A histidine stands among alanines on one helix of UbiE, the ubiquinone/menaquinone biosynthesis C-methylase from Paracoccaceae. That helix, the nearby strands and a loop near the start of the chain form the site for an 89-residue minibinder. All structures and changes in binding described here come from computer prediction, and none has been measured at the bench.

Target sequence: MASAPDLAPSLVTDELDLIRRALPVAGADLLDLGCGDGAMARRLAEAGARVTAVEVSAAPVIDAAVTAIEGRAEALPLADAAFDAVLMLKSLHHVPIAGMEAGLREVARVLRPGGLLFCWEPVFAGPLNDIMRLFHDEQPQRAAALAALHRIIAEGTLEFVDERLFRTRIGFADFADFDRRMLHLPDLPQPVEGALLDQVRQAWDRIAAPRGGQFERLMRLTLARRP

Starting binder: MEKLKLLKPEYHTFDSEEELLKFAKELQNLPEDIDLKNTSSDDYYLTMTDLDDGIFIDLIHKKGRVIAVFAEKKEGNRYKVVVFYTEKV

Predicted structure:
């Protein structure tokens, strides 16, 4: 490779900016698929979008401009060609592996022709991940998500637009803050206690404490279009 | 955010995991003796994951060139691979 410009991934301080750069948000029909607590859906609605938010458990969103639906990606209770964009923000890897391709075909179905899928996932790497994987190893889920996404693109169900890396910051004040935020997630395979907690604390002391509990997390954005 | 230009995917077929791993090393200009399954490097993030229907290899150079290699295991252990490239602009 000849001399090339600096390839370092950009630091993104506000993920909404990634969406705004790719499509006009005001007036758009948007699906936030796997919306979590609805924070991004609310911000999109405040920016003028008509937002539908879907999550598998309990409707999380409290905003008059957001339509919240309990549902699964594999069989969305939504009409064909209803959305200008679908957002799967750190959510595809939570779809059961056997259903990921079905979920992506549902994304294609609910998108209007020319509509966009935003899919971004944390890269399974880095110092924070070295701590997290001790109790929440998502390597198979993250690999399966990327494989499913690329298969759907390769078969032509969705058309490749762009794939890039970006960095985000995530930080914890101390181990107690990390414990509250990360060691009690509902999808953990087992409680983090006893010897496992000791192992996590030792990894925290070795990895996080020298960093003051501050990390940059590498993210992969895939942008695809419904043909 | 417009630092990378998309390229169309490439398709490859390999008869063995060894050939697939050699391809991955050549693609990223990695040393021949690097062990992709057990590599930890300041310059690279590498994951290699066995899936029910294939092997997923995600090899990321820390300076932003991203390569995702999915190898689908087919008939008689052949590997069908799709590779997505990006090009810095």
């Amino acid at each position: 490779m000849a001399s090339a410009p600096d390839l370092a991934p950009s630091l993104v301080t506000d993920e909404l900016d990634l969406i705004r750069r790719a499509l006009p948000v005001a007036g758009a029909d948007l699906l936030d698929l796997g919306c979590g607590d609805g924070a991004m859906a609310r911000r999109l609605a405040e920016a003028g979008a008509r937002v539908t938010a879907v999550e598998v458990s309990a409707a999380p969103v409290i905003d008059a401009a957001v339509t919240a639906i309990e549902g699964r990606a594999e069989a969305l209770p939504l009409a064909d060609a209803a959305f200008d964009a679908v957002l799967m923000l750190k959510s595809l890897h939570h779809v059961p592996i056997a259903g990921m391709e079905a979920g992506l075909r549902e994304v294609a179905r609910v998108l209007r022709p020319g509509g966009l899928l935003f899919c971004w996932e944390p890269v399974f790497a880095g110092p924070l991940n070295d701590i997290m994987r001790l109790f929440h190893d998502e390597q198979p889920q993250r690999a399966a998500a990327l494989a499913a996404l690329h298969r759907i693109i390769a078969e032509g169900t969705l058309e490749f637009v762009d794939e890039r890396l970006f960095r985000t910051r995530i930080g914890f004040a101390d181990f107690a803050d990390f414990d509250r935020r990360m060691l009690h997630l509902p999808d953990l395979p087992q409680p983090v206690e006893g010897a496992l907690l000791d192992q996590v604390r030792q990894a925290w002391d070795r990895i996080a404490a020298p960093r003051g509990g501050q990390f940059e997390r590498l993210m992969r954005l895939t942008l695809a279009r419904r043909p | 955010m417009e630092k990378l230009k998309l390229l169309k995917p490439e398709y490859h077929t390999f008869d063995s995991e060894e050939e697939l791993l050699k391809f991955a090393k050549e693609l990223q200009n990695l040393p021949e003796d690097i062990d992709l399954k057990n590599t930890s490097s300041d310059d690279y993030y590498l994951t290699m994951t066995d899936l029910d229907d294939g092997i997923f290899i995600d090899l990321i150079h820390k300076k932003g060139r991203v390569i995702a290699v999915f190898a689908e295991k087919k008939e008689g252990n052949r590997y069908k691979v799709v590779v997505f490239y990006t090009e810095k602009v």

Each candidate carries substitutions in the binder and is compared with the parent sequence, meaning the best design up to that point.

We begin with aspartate 58 to phenylalanine, which is expected to hurt binding. In the parent, the binder's Asp58 reaches from a strand to form a salt bridge with target Arg220. The candidate cannot be placed reliably on the target, so its contacts are unknown, but losing that charge pair is a likely cause. We keep the parent.

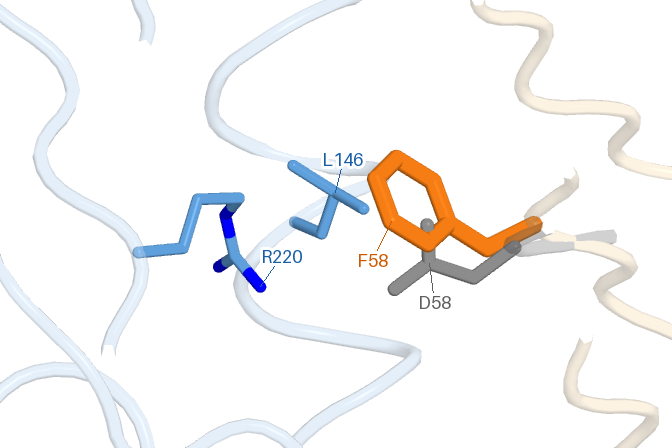
Aspartate 58 to phenylalanine near target Leu146 and Arg220, with the old side chain gray, the new one orange and target residues blue. Here and below, any dashes link polar atoms that lie close in one sampled model; the description keeps to bonds found in a majority of the models.

For aspartate 53 to alanine, the predicted effect is negative. Asp53 lies in a binder loop and pairs with target Arg151. Alanine cannot form a salt bridge, which probably explains why no convincing complex emerges. Asp53 stays.

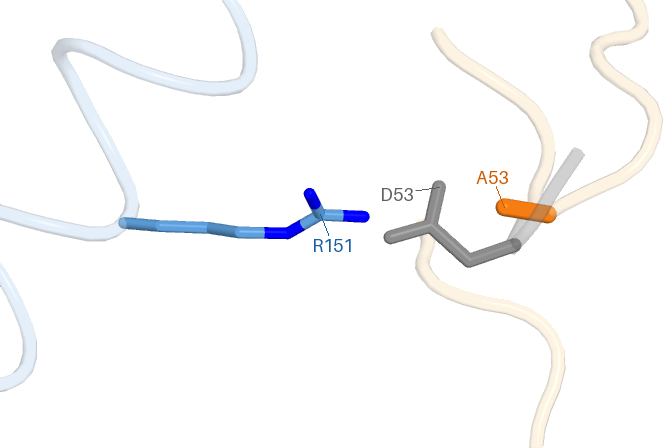
Aspartate 53 to alanine beside target Arg151, with the candidate overlaid on the parent's pose.

Leucine 4 to proline, together with lysine 63 to methionine, leaves the modelled interaction about the same. On the binder's first strand, Leu4 only grazes target Asp162 and Glu163, and proline still grazes Asp162. In a binder loop, Met63 rests against target Leu7, which lysine merely brushed, and binder Thr86 now meets target Glu163. These small shifts bring no net gain, and neither substitution is kept.

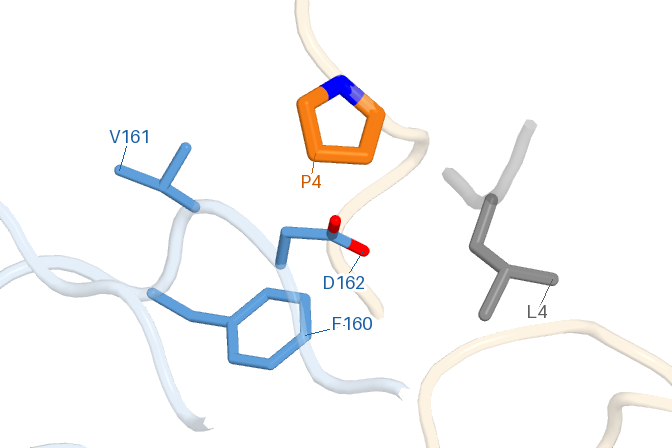
Leucine 4 to proline near target Phe160, Val161 and Asp162, with the parent overlaid on the new pose.

Combining leucine 6 to phenylalanine with leucine 51 to isoleucine is predicted to destabilize the complex. Both are strand positions in the binder: Leu6 lies against target Phe160, and Leu51 against target Ala144. The candidate has no dependable binding geometry. Both side chains remain hydrophobic, so shape may be the problem, but we cannot tell which substitution is responsible. Both are dropped.

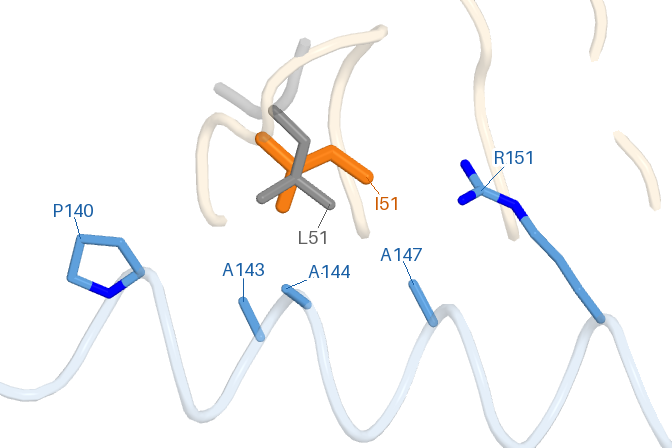
Leucine 51 to isoleucine among target Pro140, Ala143, Ala144, Ala147 and Arg151.

Phenylalanine 56 to arginine is computed to be unfavorable. From a binder strand, Phe56 covers a nonpolar patch on the target helix made of Ala143, Leu146 and Ala147. With arginine, the prediction settles on no clear arrangement, plausibly because a charged group is poorly accommodated there. The parent keeps its ring.

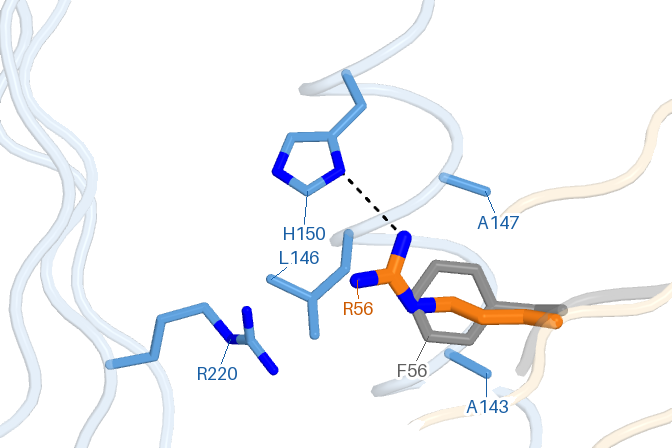
Phenylalanine 56 to arginine near target Ala143, Leu146, Ala147, His150 and Arg220.

With isoleucine 60 to glutamate and glycine 64 to methionine, the modelled interaction gets weaker. Binder Ile60 sits against target Val123 and Leu165, while Gly64, on the next strand, lightly touches target Leu7 and Leu165. The candidate's placement is uncertain. A carboxylate among hydrophobic groups could be costly, as could bulk where glycine had none, and this pair does not separate the two. Neither is retained.

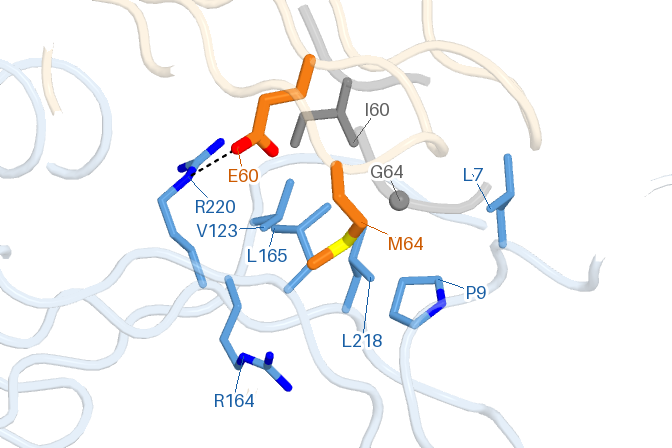
Isoleucine 60 to glutamate and glycine 64 to methionine, with target residues including Leu7, Val123 and Leu165.

The predicted effect of leucine 51 to arginine is negative. The parent's leucine contacts the methyl group of target Ala144, which offers nothing to balance a charge. That mismatch may be why the candidate lacks a trustworthy pose, and we set it aside.

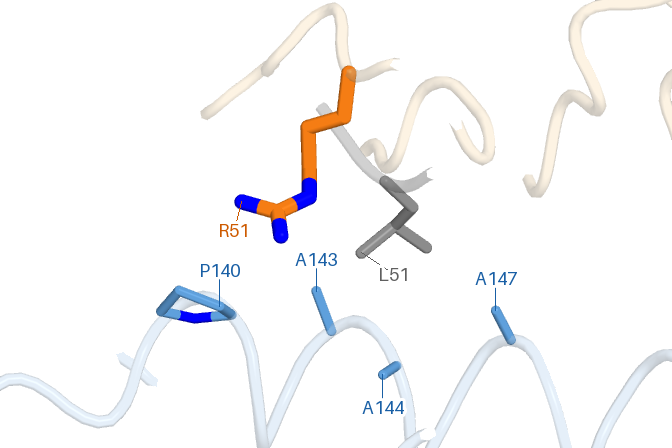
Leucine 51 to arginine near target Pro140, Ala143, Ala144 and Ala147, with the candidate overlaid on the parent's pose.

Leucine 51 to histidine is expected to hurt as well, and again the binder has no well-defined position. Histidine is shorter than arginine and often uncharged, but its flat, polar ring is presumably a poor replacement for leucine against target Ala144. Leu51 remains.

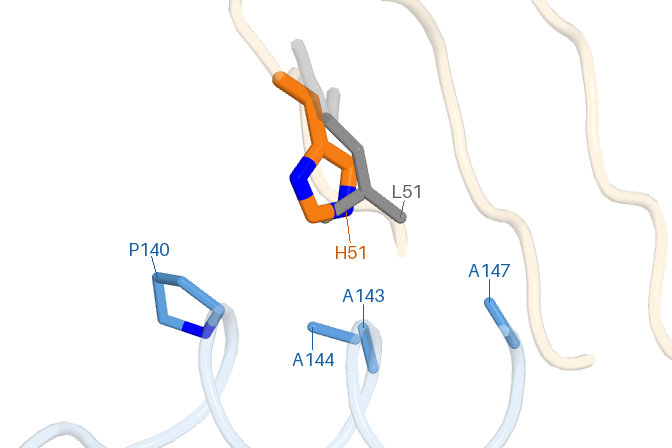
Leucine 51 to histidine near target Pro140, Ala143, Ala144 and Ala147.

Threonine 86 to methionine is predicted to stabilize the complex. Thr86, on the binder's last strand, has no consistent partner on the target. The longer methionine just reaches target Glu163, while binder Ile60 loses its contact with target Leu165. These contacts do not account for the gain. Met86 enters the parent sequence.

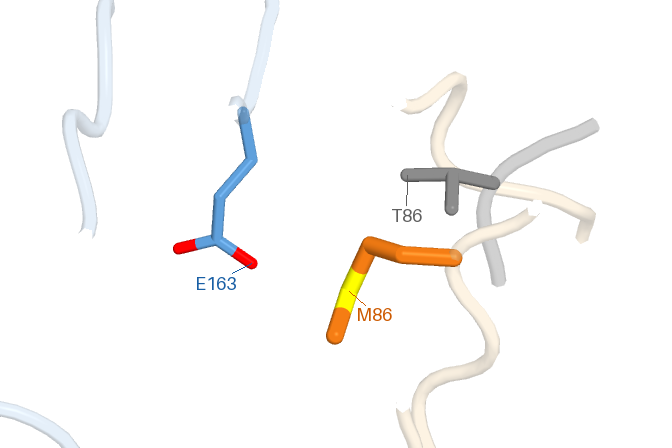
Threonine 86 to methionine beside target Glu163.

Leucine 51 to alanine is computed to be strongly unfavorable, and the parent stands. The contact between binder Leu51 and target Ala144 gives way to a complex too uncertain to interpret. Alanine adds neither charge nor polarity, so missing bulk is the likely problem. Taken with arginine and histidine, this suggests that the position needs a side chain that is both nonpolar and large enough to reach the helix.

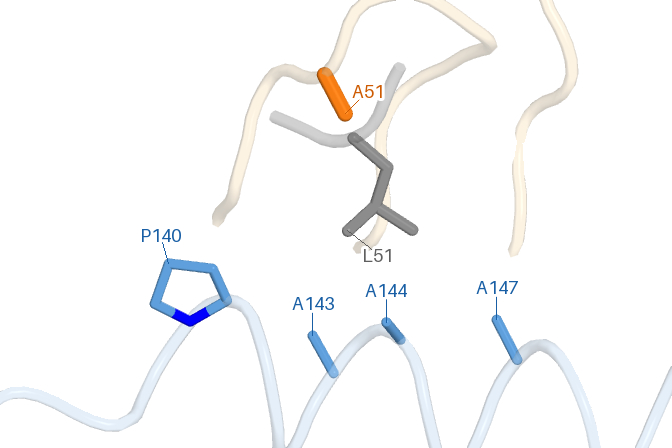
Leucine 51 to alanine near target Pro140, Ala143, Ala144 and Ala147, with the candidate overlaid on the parent's pose.

Glutamate 2 to glutamine has essentially no predicted effect. Glu2, on the binder's first strand, lies against Leu7 and Pro9 of the target loop, whereas glutamine only skims Leu7. Removing the charge alone seems to achieve little, and the substitution is not adopted.

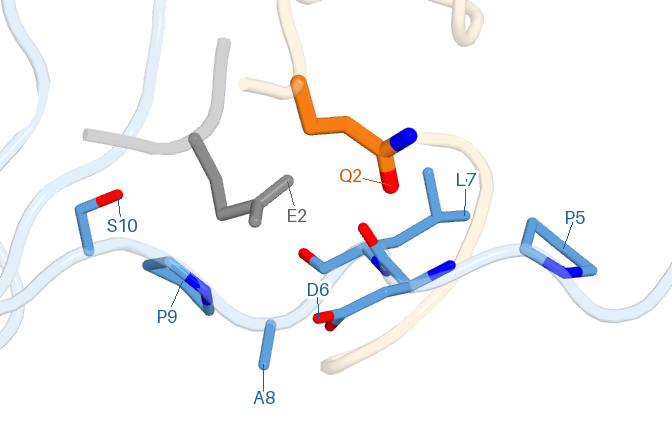
Glutamate 2 to glutamine beside the target loop from Pro5 to Ser10.

Glutamate 2 to valine is expected to help. Binder Val2 keeps the contacts with target Leu7 and Pro9 and adds a backbone-to-backbone hydrogen bond with target Leu165. Elsewhere, binder Lys3 forms a salt bridge with target Asp162, binder Lys62 bonds through its backbone to that of target Leu7, and binder Met86 settles against target Glu163. Binder Phe70 loses contact with target Arg151.

Unlike glutamate or glutamine, valine is nonpolar and branched close to the backbone, a shape that favors strands. It may therefore suit the hydrophobic loop residues while helping the binder's first strand pair with the target's. Val2 is carried forward.

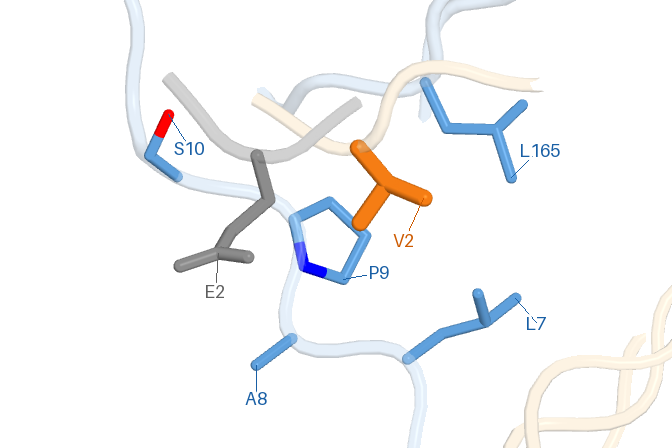
Glutamate 2 to valine near target Leu7, Ala8, Pro9, Ser10 and Leu165.

After proline 9 to glutamine, the modelled interaction is about as strong as before. The binder's Pro9 is a loop residue without a regular target contact, and glutamine only brushes target Ile153 and Ala154. Binder Phe56, Ala68 and Phe70 gain contacts with target Ala147, His150 and Arg151, respectively. Added contacts evidently need not improve the prediction, and the proline stays.

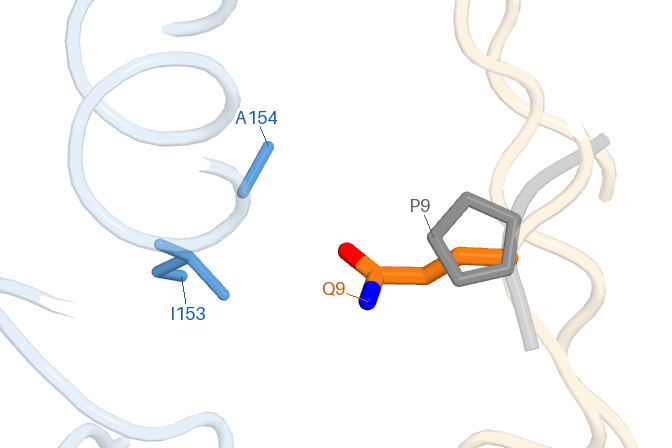
Proline 9 to glutamine near target Ile153 and Ala154.

With leucine 4 to phenylalanine, the modelled interaction gets weaker. In the current parent, binder Leu4 makes a backbone hydrogen bond with target Glu163 and nestles against Glu163 and Leu165. Phenylalanine only grazes target Asp162 and Glu163. Binder Val2 also loses its contact with target Pro9 and its bond to Leu165, and binder Lys3 no longer rests on target Asp162. Contacts gained by binder Phe56 with target Ala147 and binder Phe70 with target Arg151 do not compensate.

The ring probably disturbs the strand pairing. Proline may have been tolerated here earlier, alongside Met63, because Leu4 was hardly engaged in that parent. We keep the leucine.

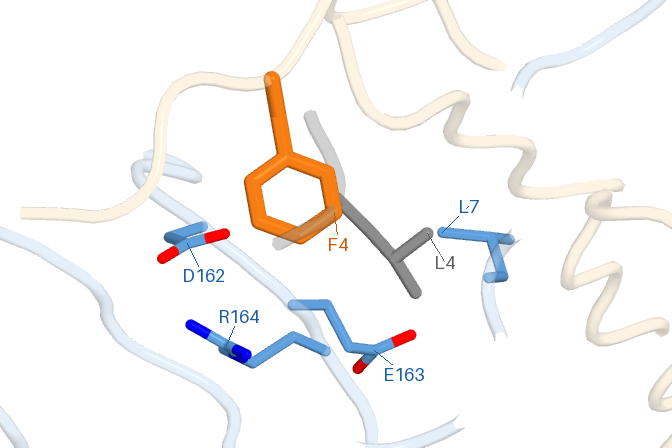
Leucine 4 to phenylalanine near target Leu7, Asp162, Glu163 and Arg164, with the parent overlaid on the new pose.

Serine 40 to glutamate, paired with alanine 68 to asparagine, is predicted to stabilize the complex greatly. Neither of these binder strand positions had a steady contact before. Glu40 now hydrogen bonds to the backbone of target Gly126, and Asn68 lies against target His150 and hydrogen bonds to it. Binder Phe56, Phe84 and Met86 also gain contacts with target Ala147, Ile153 and Phe160, respectively. Both new side chains seem to reach polar partners that the shorter ones could not, although neither can be credited alone. Both join the parent sequence.

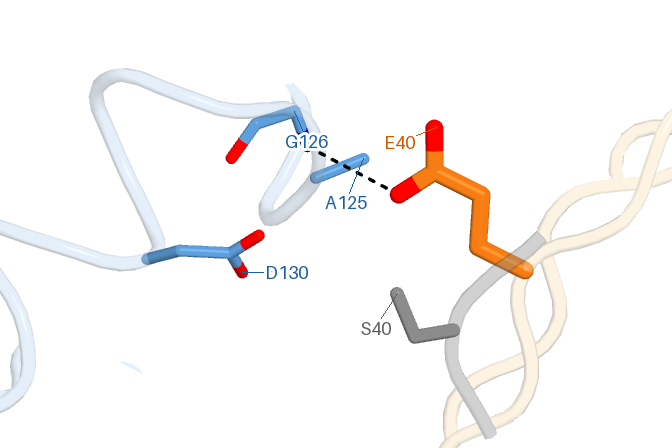
Serine 40 to glutamate near target Ala125, Gly126 and Asp130.

Methionine 86 to phenylalanine is computed to be about neutral. The ring keeps methionine's contacts with target Phe160 and Glu163 and also reaches His150. Binder Phe56 gains contact with that histidine, while binder Phe84 loses target Ile153. The position appears to accept either large hydrophobic side chain, and Met86 stays.

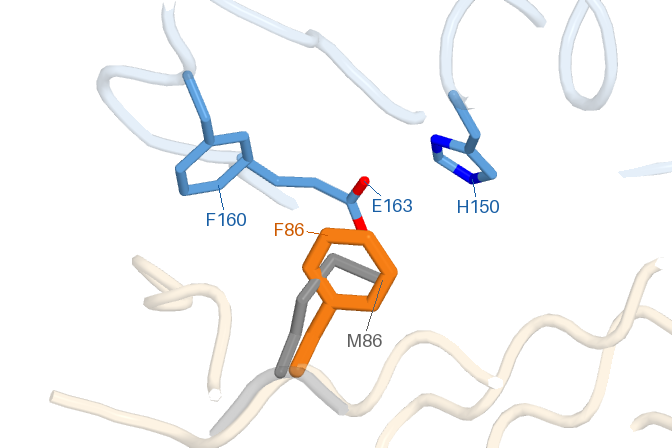
Methionine 86 to phenylalanine among target His150, Phe160 and Glu163.

The best design overall carries glutamate 2 to valine, serine 40 to glutamate, alanine 68 to asparagine and threonine 86 to methionine. Its interface is modelled with confidence, and its predicted binding is much stronger than that of the starting binder.

Final binder: MVKLKLLKPEYHTFDSEEELLKFAKELQNLPEDIDLKNTESDDYYLTMTDLDDGIFIDLIHKKGRVINVFAEKKEGNRYKVVVFYMEKV

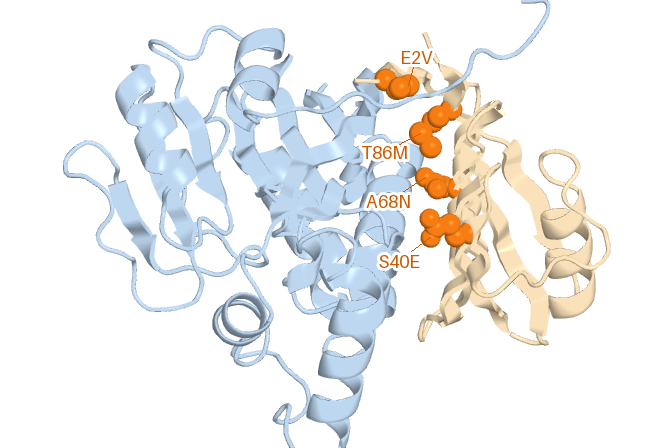
The whole final complex, with the target pale blue, the binder pale orange and the side chains that differ from the start as orange spheres.

Against this target, the predictions favor a hydrophobic core of contacts supported by well-placed polar groups. Binder Leu51 and Phe56 cover the helix around target Ala143, Ala144, Leu146 and Ala147, while binder Asp53 and Asp58 pair with target Arg151 and Arg220. Binder Val2 and Leu4 support backbone pairing with target Leu165 and Glu163, and methionine or phenylalanine suits binder position 86, near target Phe160. Binder Glu40 and Asn68 are favored as a pair, hydrogen bonding to target Gly126 and His150. Binder Leu6 and Ile60 are reasonable to keep for their nonpolar contacts, though neither is tested alone.

The predictions argue against removing either aspartate, putting arginine at binder position 56, or placing a small, polar or charged side chain at binder position 51. Once the first strand is paired with the target, they also disfavor phenylalanine at binder position 4.